Designing a helical minibinder for holo-[acyl-carrier-protein] synthase

A tyrosine beside a short loop is the landmark of this site, which otherwise consists mostly of β-strands bearing small hydrophobic and polar side chains. The target is holo-[acyl-carrier-protein] synthase from Leptospira interrogans serogroup Icterohaemorrhagiae serovar copenhageni.

Target sequence: MKISVGNDIVENSRIRDLLEKHGDRFLKRVFSESEREYCSNRKDPIPHLSGRFCVKEAFIKAIEPGDHVILDMREIELFGKEFGKKELVLHGKSKELFLTKGYSGCSVSISHAENYSTAVVVLYKE

Starting minibinder, 72 residues: GKAELKASLRNMKREYKRFKKQNKRHRKILKKHRKKNGEKGAKDADKIERAMDASLEELRAMAEALERRVNQ

Predicted starting complex, target first:
């Protein structure tokens, strides 16, 4: 078994600033419809949006798409209920790259506090 | 085979080192946050660092277990 690890940390205020400046345009560019719906139902959406942003960045670091390859962050989706295991769901080119590189699975860990969020993505292949 | 296990161990050790180095950079960010924000900042940074440490320990444990298999 071989692995690739990516992680990221984001200050939640950065996400708040982007949302205040660009509104729905920012949300629709970065987050899937499912992610936007989940986060909008939270008392404070910002830490949840920030955590999902970290997941996308962590995946990109782990998959190492190569020079000049830009992945659509909406394809790198965190799915799951508020209380329970969350899963990384891949679509489009992100899914194709994952499979082409021979990966068979992934794990995701996400945490957020008042001012920071972090995520770790581990990709593995047999 | 044993060659495959050794290749897996080299990969695991490399990824652990890379992740540990990245966590050092993230800790510097959190250190500045603690200085700026007092007790609330410390609680905030502690939560994030605990998550980072747990992930780092999981990788360390995986590498250690794989090393034992290689040495059998």
């Amino acid at each position: 078994m071989k692995i690739s690890v990516g992680n990221d940390i984001v200050e939640n205020s950065r996400i708040r600033d982007l949302l205040e400046k660009h509104g729905d345009r920012f949300l629709k560019r970065v987050f899937s419809e499912s992610e936007r719906e989940y986060c909008s139902n939270r008392k404070d959406p910002i830490p949840h949006l920030s955590g999902r942003f970290c997941v996308k960045e962590a995946f990109i670091k782990a998959i190492e798409p190569g020079d000049h390859v830009i992945l659509d962050m909406r394809e790198i989706e965190l799915f799951g209920k508020e209380f329970g295991k969350k899963e990384l769901v891949l679509h489009g080119k992100s899914k194709e790259l994952f499979l082409t590189k021979g990966y068979s699975g992934c794990s995701v860990s996400i945490s957020h506090a008042e001012n920071y969020s972090t995520a770790v993505v581990v990709l593995y292949k047999e | 085979g044993k060659a495959e296990l050794k290749a897996s161990l080299r990969n695991m050790k490399r990824e652990y080192k890379r992740f540990k180095k990245q966590n050092k950079r993230h800790r510097k960010i959190l250190k500045k946050h603690r200085k700026k924000n007092g007790e609330k900042g410390a609680k905030d940074a502690d939560k994030i660092e605990r998550a980072m440490d747990a992930s780092l320990e999981e990788l360390r444990a995986m590498a250690e277990a794989l090393e034992r298999r290689v040495n059998q």

The binder's first helix runs along target residues M1 to I9 and reaches the tyrosine, Y116. Its second helix covers target H112 to T118, including the loop. All structures and binding outcomes here are computational estimates, and none has been measured. Each design makes replacements in the binder and is compared with the parent, the best design up to that point.

1. E15→D/D44→A/A51→I. Binder E15 lies against target I3 and S4 and hydrogen-bonds to the V5 backbone. Binder D44 hydrogen-bonds to target E114 and N115, while A51 grazes target S111 and T118. The combination is predicted to weaken binding greatly, and the parent stays. No reliable bound arrangement emerges. Lost hydrogen bonds on both helices could be responsible, but the effects cannot be separated.

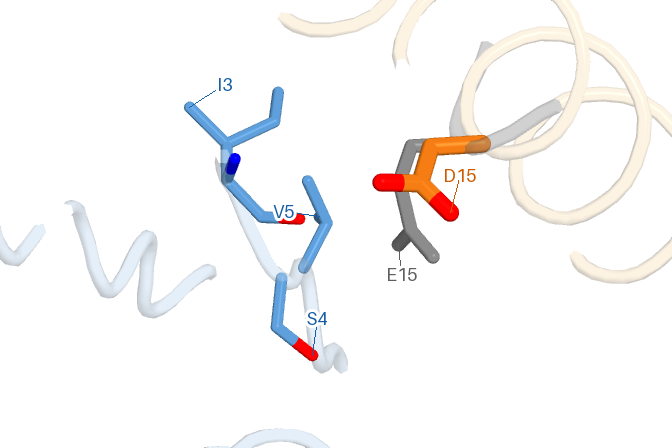
E15→D laid onto the parent's pose, with the old side chain gray, the new one orange and target I3, S4 and V5 blue. Dashes in these pictures mark polar contacts in a single prediction; the text goes by what most predictions agree on, which may be fewer bonds.

2. I48→L. On the second helix, the isoleucine rests against target H112, A113, Y116, S117 and T118. This replacement is predicted to strengthen binding, and the design becomes the parent. Leucine trades target S117 for S111 and keeps the other neighbours. Since the two side chains are isomers, the gain probably comes from shape, with the branch sitting farther from the backbone.

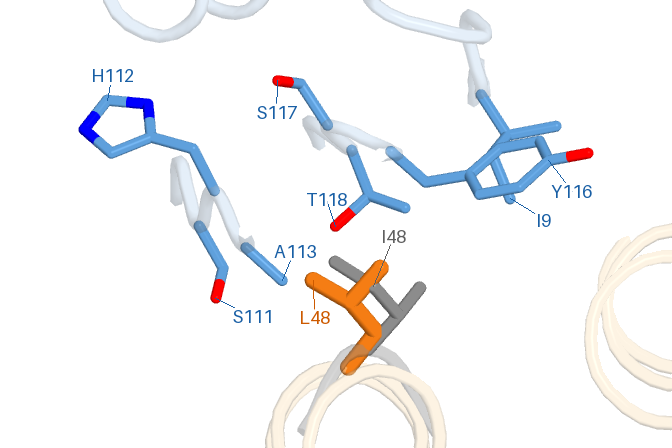
I48→L among target S111, H112, A113, Y116, S117 and T118.

3. R18→K/K47→Y/L48→H. Binder R18 and K47 hydrogen-bond to the target backbone at V5 and H112 respectively, and L48 occupies the patch around target A113 and Y116. Predicted binding diminishes sharply, so the design is dropped. The binder cannot be placed with confidence. A polar ring may suit the leucine's niche poorly, although either accompanying replacement could contribute.

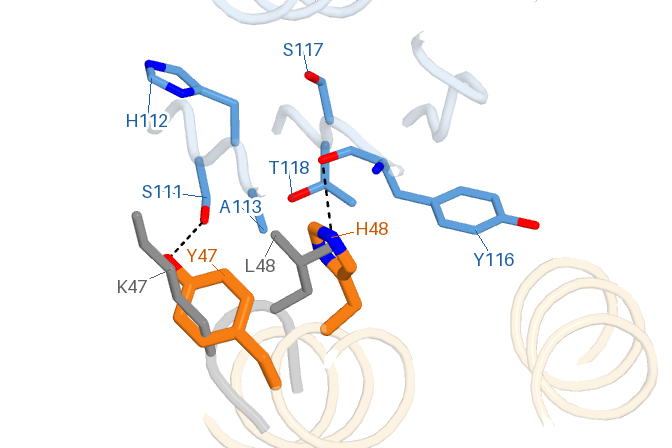
L48→H and K47→Y near target H112, A113 and Y116.

4. E15→D/F19→W/L30→M. Along the first helix, E15 bonds to the target's V5 backbone, F19 covers target V5, N7 and V120, and L30 meets target I9 and Y116. Together these replacements are predicted to weaken binding severely, and none is kept. Without a dependable model of the complex, a short aspartate and an oversized tryptophan are only candidate explanations.

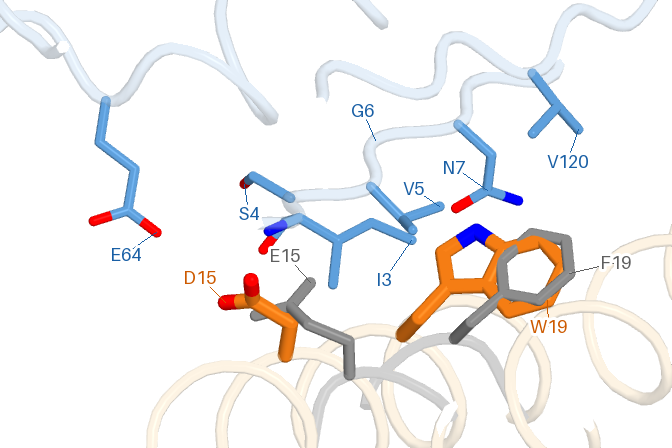
F19→W and E15→D with target I3, S4, V5, N7 and V120.

5. S55→I. This second-helix serine only brushes target S109 and V120. Isoleucine is predicted to diminish binding, leaving the parent in place. It makes firmer contact with target V120, and binder Q22 gains a bond to the target's N7 backbone. However, binder L30 loses target Y116 and binder L48 loses target H112, suggesting that the added bulk shifts how the helices sit.

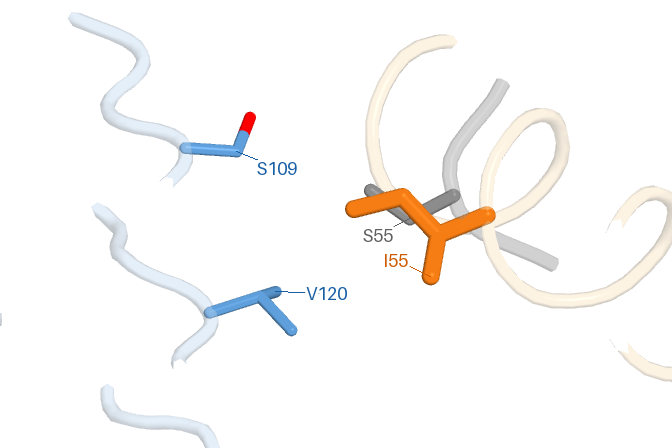
S55→I beside target S109 and V120.

6. L48→N. The leucine touches target S111, H112, A113, Y116 and T118. This single replacement is predicted to weaken binding greatly and is discarded. No convincing complex is found. Asparagine is close to leucine in size, so polarity is the likely problem: an amide is costly to bury unless hydrogen-bond partners replace the water it gives up.

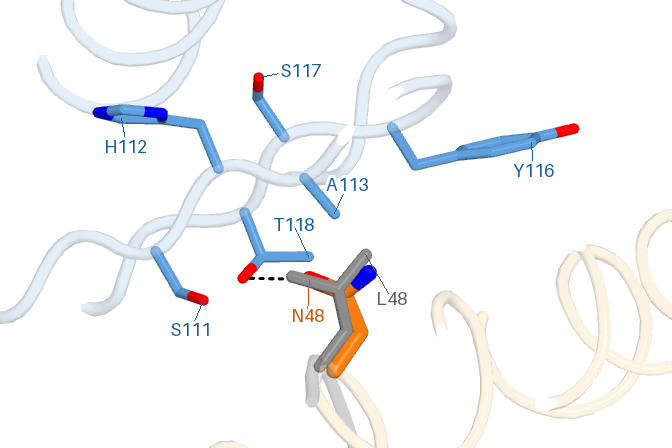
L48→N with target S111, H112, A113, Y116 and T118.

7. K2→M/F19→L/M52→Q. Binder K2 has no lasting target contact, F19 lies over target V5, N7 and V120, and M52 skims target T118. The set is predicted to boost binding, and all three replacements pass into the new parent. Binder Q52 hydrogen-bonds to target T118, L19 keeps target V5 and N7, and M2 still has no steady partner. Elsewhere, binder S55 gains target V120 while L48 loses target T118. Pairing an amide with the threonine hydroxyl may help, but no replacement can be credited alone.

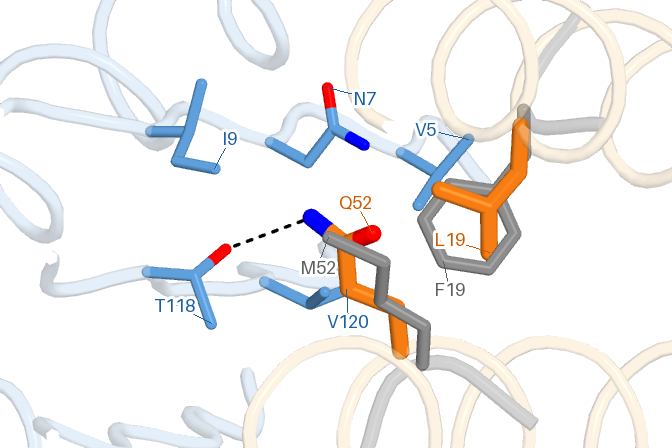
F19→L and M52→Q with target V5, N7, T118 and V120.

8. E15→D/N23→H/A51→I. Binder E15 spans target I3 to V5, N23 hydrogen-bonds to target N7, and A51 scarcely reaches target S111. Binding is predicted to diminish steeply, and the parent stands. The binder's position is too uncertain to assign contacts. Every design containing E15→D shares this result, which hints that glutamate's reach matters, though that replacement is never made alone.

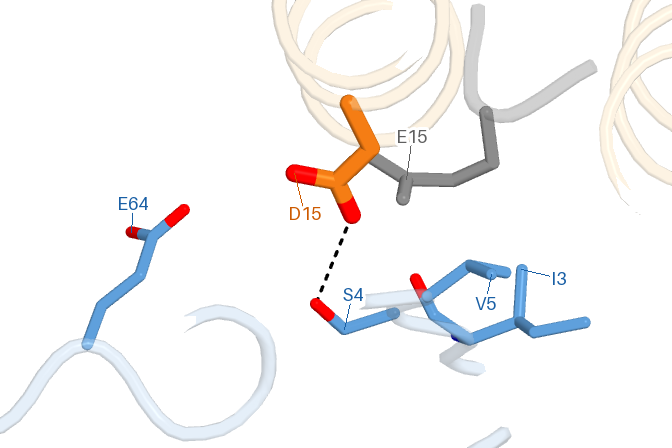
E15→D near target I3, S4, V5 and E64.

9. Q22→G. The glutamine, on the first helix, leans against target N7. Removing its side chain is predicted to strengthen binding, and this design takes over as parent. Glycine hardly meets that asparagine, but binder R18 gains a bond to the target's K61 backbone, L19 reaches target V120, and K47 settles against target H112. The bond from binder Q52 to target T118 disappears, so it seems dispensable. Glycine usually destabilizes helices, but here the freed space may let the binder seat better.

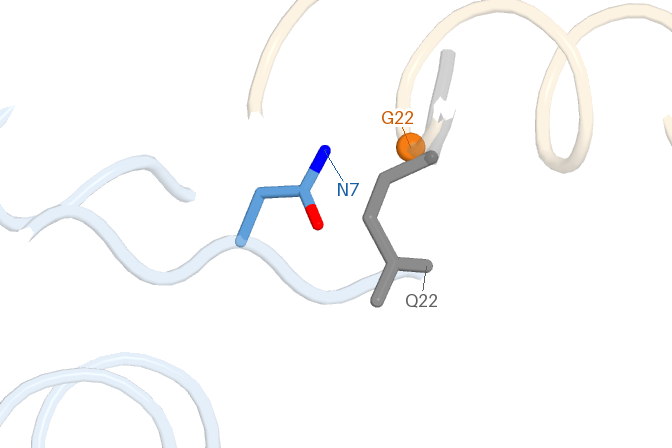
Q22→G beside target N7.

10. L59→F. This second-helix leucine contacts target I3. Phenylalanine is predicted to weaken binding and is not retained. The ring reaches target I3, V5 and V122, while binder S55 loses target V120. A larger group may prop the helix away from the strands even as it finds more hydrophobic neighbours.

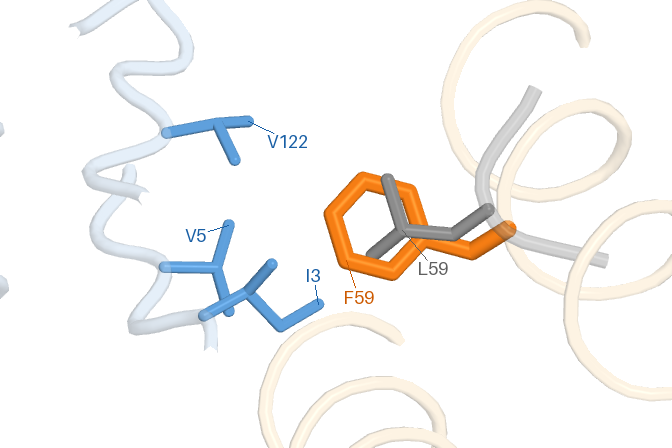
L59→F with target I3, V5 and V122.

11. A51→T. The alanine makes only glancing contact with target S111. Predicted binding is essentially unchanged, so the parent remains. Threonine touches target S109, S111 and T118 and hydrogen-bonds to S111, while binder Q52 and S55 gain bonds to target T118 and S109 respectively. These bonds may merely repay the cost of taking polar groups out of water.

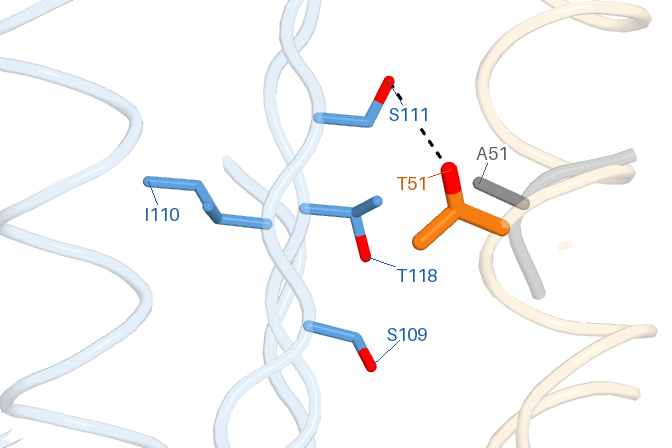
A51→T among target S109, S111 and T118.

12. L19→V/N23→G/L48→A. Binder L19 contacts target V5, N7 and V120, N23 bonds to target N7, and L48 fills the patch beside target Y116. A large weakening of binding is predicted, and the design is set aside. It has no trustworthy bound structure. All three side chains shrink, plausibly removing support from both helices at once.

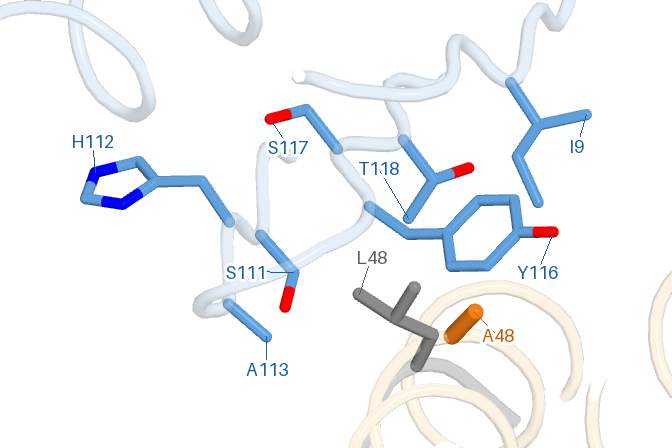
L48→A with target S111, H112, A113, Y116 and T118.

13. N11→H. Early in the first helix, the asparagine touches target K2 and hydrogen-bonds to the target's I3 backbone. Histidine is predicted to diminish binding, so asparagine stays. Both interactions survive, but binder S8 loses its bond to the target's M1 backbone. The bulkier ring may disturb this end of the interface.

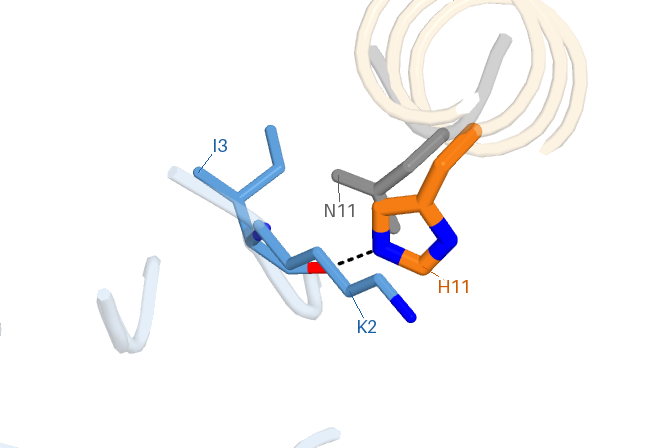
N11→H beside target K2 and I3.

14. H33→A. Late in the first helix, the histidine lies against target N115 and Y116. The replacement is predicted to leave binding about the same and is not carried forward. Alanine still touches the tyrosine but not target N115, and binder K47 no longer rests against target H112. The histidine ring appears to contribute little overall.

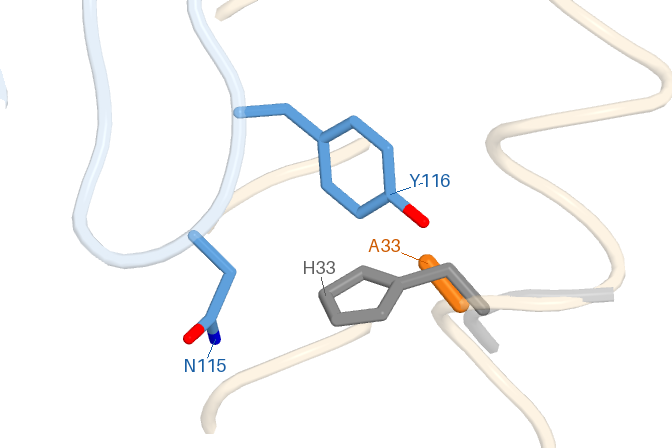
H33→A beside target N115 and Y116.

15. A7→G/L19→M/L48→I. Binder A7 grazes target K2, L19 meets target V5, N7 and V120, and L48 sits among target S111, H112, A113, Y116 and T118. Predicted binding holds roughly level, and the parent is kept. Methionine retains target V5 and V120, while isoleucine exchanges target S111 and H112 for S117. Binder Q52 regains target T118 as some contacts with target I3 and V5 fade. Since leucine outperforms isoleucine in design 2, gains and losses may be cancelling here.

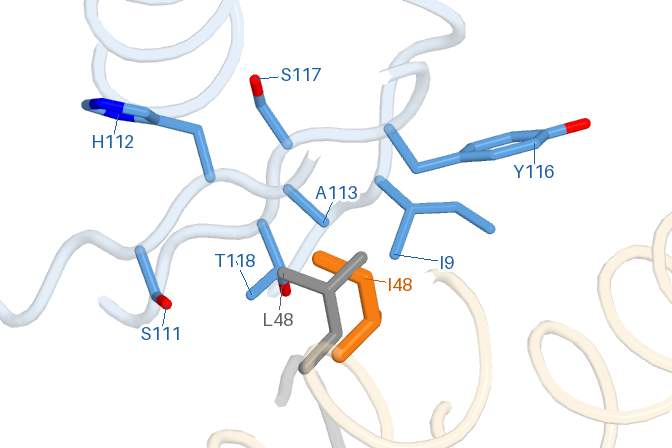
L48→I among target S111, H112, A113, Y116, S117 and T118.

16. N11→Q/M12→L/L19→Y. Binder N11 bonds to the backbone of target I3, M12 rests against that same residue, and L19 covers target V5, N7 and V120. These replacements are predicted to diminish binding greatly and are dropped. Glutamine keeps the backbone bond and tyrosine keeps the leucine's neighbours, but binder L12 only skims target M1 and I3. Binder E15 and R18 lose close packing with target V5, as does K47 with target H112. The first helix may fit its strand less snugly, though the cause is not isolated.

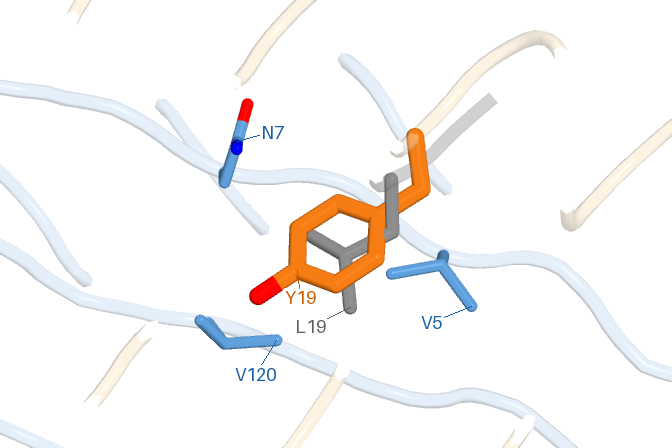
L19→Y with target V5, N7 and V120.

17. R18→K. The arginine hydrogen-bonds to target S4 and the V5 and K61 backbones, and forms a salt bridge with target E64. No appreciable change in binding is predicted, and the parent keeps arginine. Lysine preserves the interactions with target V5 and E64, suggesting that a long, positively charged side chain is sufficient.

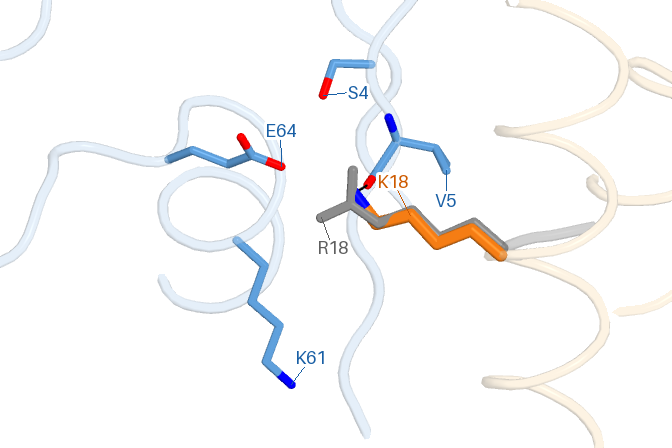
R18→K with target S4, V5, K61 and E64.

18. I29→E/L30→E/D44→E. Binder I29 and L30 lie against target Y116, with L30 also touching target I9. Binder D44 hydrogen-bonds to the target loop, close to the like charge of E114. The design is predicted to weaken binding drastically and is not adopted. No well-defined complex results. Likely liabilities include charge against hydrophobic surfaces and repulsion from target E114, but their shares are unknown.

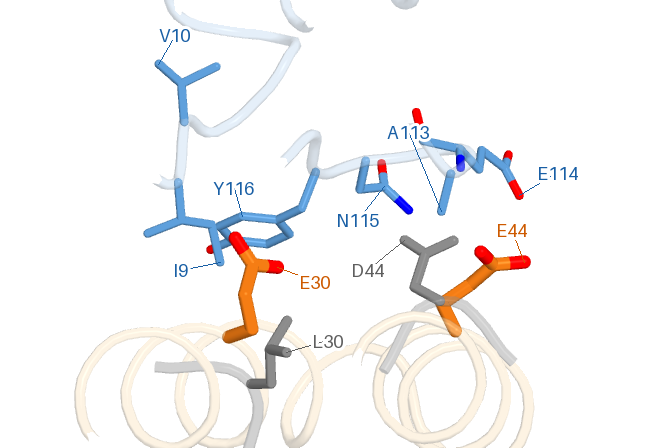
D44→E and L30→E laid onto the parent's pose, near target I9, E114, N115 and Y116.

The best design overall is design 9, which carries K2→M/F19→L/Q22→G/I48→L/M52→Q. It is predicted to bind far more strongly than the starting minibinder, and its interface is modelled with confidence.

Final sequence: GMAELKASLRNMKREYKRLKKGNKRHRKILKKHRKKNGEKGAKDADKLERAQDASLEELRAMAEALERRVNQ

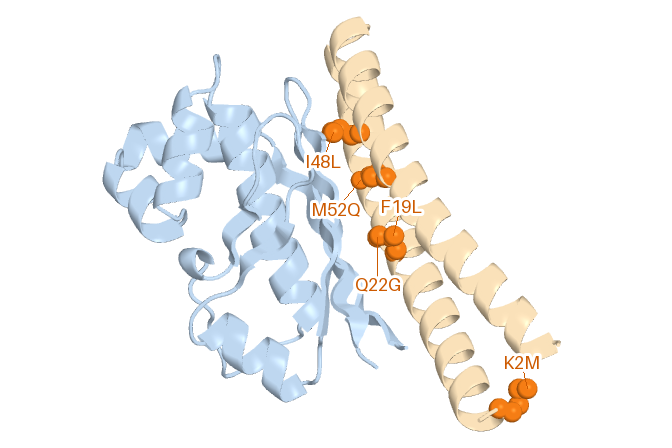
The final complex, with the target pale blue, the binder pale orange and side chains that differ from the start as orange spheres.

The predictions favor a binder that combines backbone hydrogen bonds with moderately sized hydrophobic side chains. The clearest preference is at binder position 48, beside target A113 and Y116: leucine does best, isoleucine is workable, and polar asparagine is strongly disfavored. Binder position 19 accommodates leucine or methionine over target V5 and V120, while I29 and L30 supply nonpolar contact with target Y116, although these positions change only in combinations.

On the polar side, the favored models use binder S8, N11, E15 and R18 to bond to the target backbone from M1 to V5. Position 11 prefers asparagine to histidine, and position 18 accepts arginine or lysine opposite target E64. Binder N23 pairs with target N7, next to a position 22 that does better as glycine than glutamine, and binder D44 and K47 hold the target stretch from H112 to N115.

The predictions argue against added bulk such as isoleucine at binder position 55 or phenylalanine at 59 and, more tentatively, against shortening binder E15 or placing acidic groups beside target Y116. They tend to reward side chains that let both helices sit well together, more than those that simply add local contacts.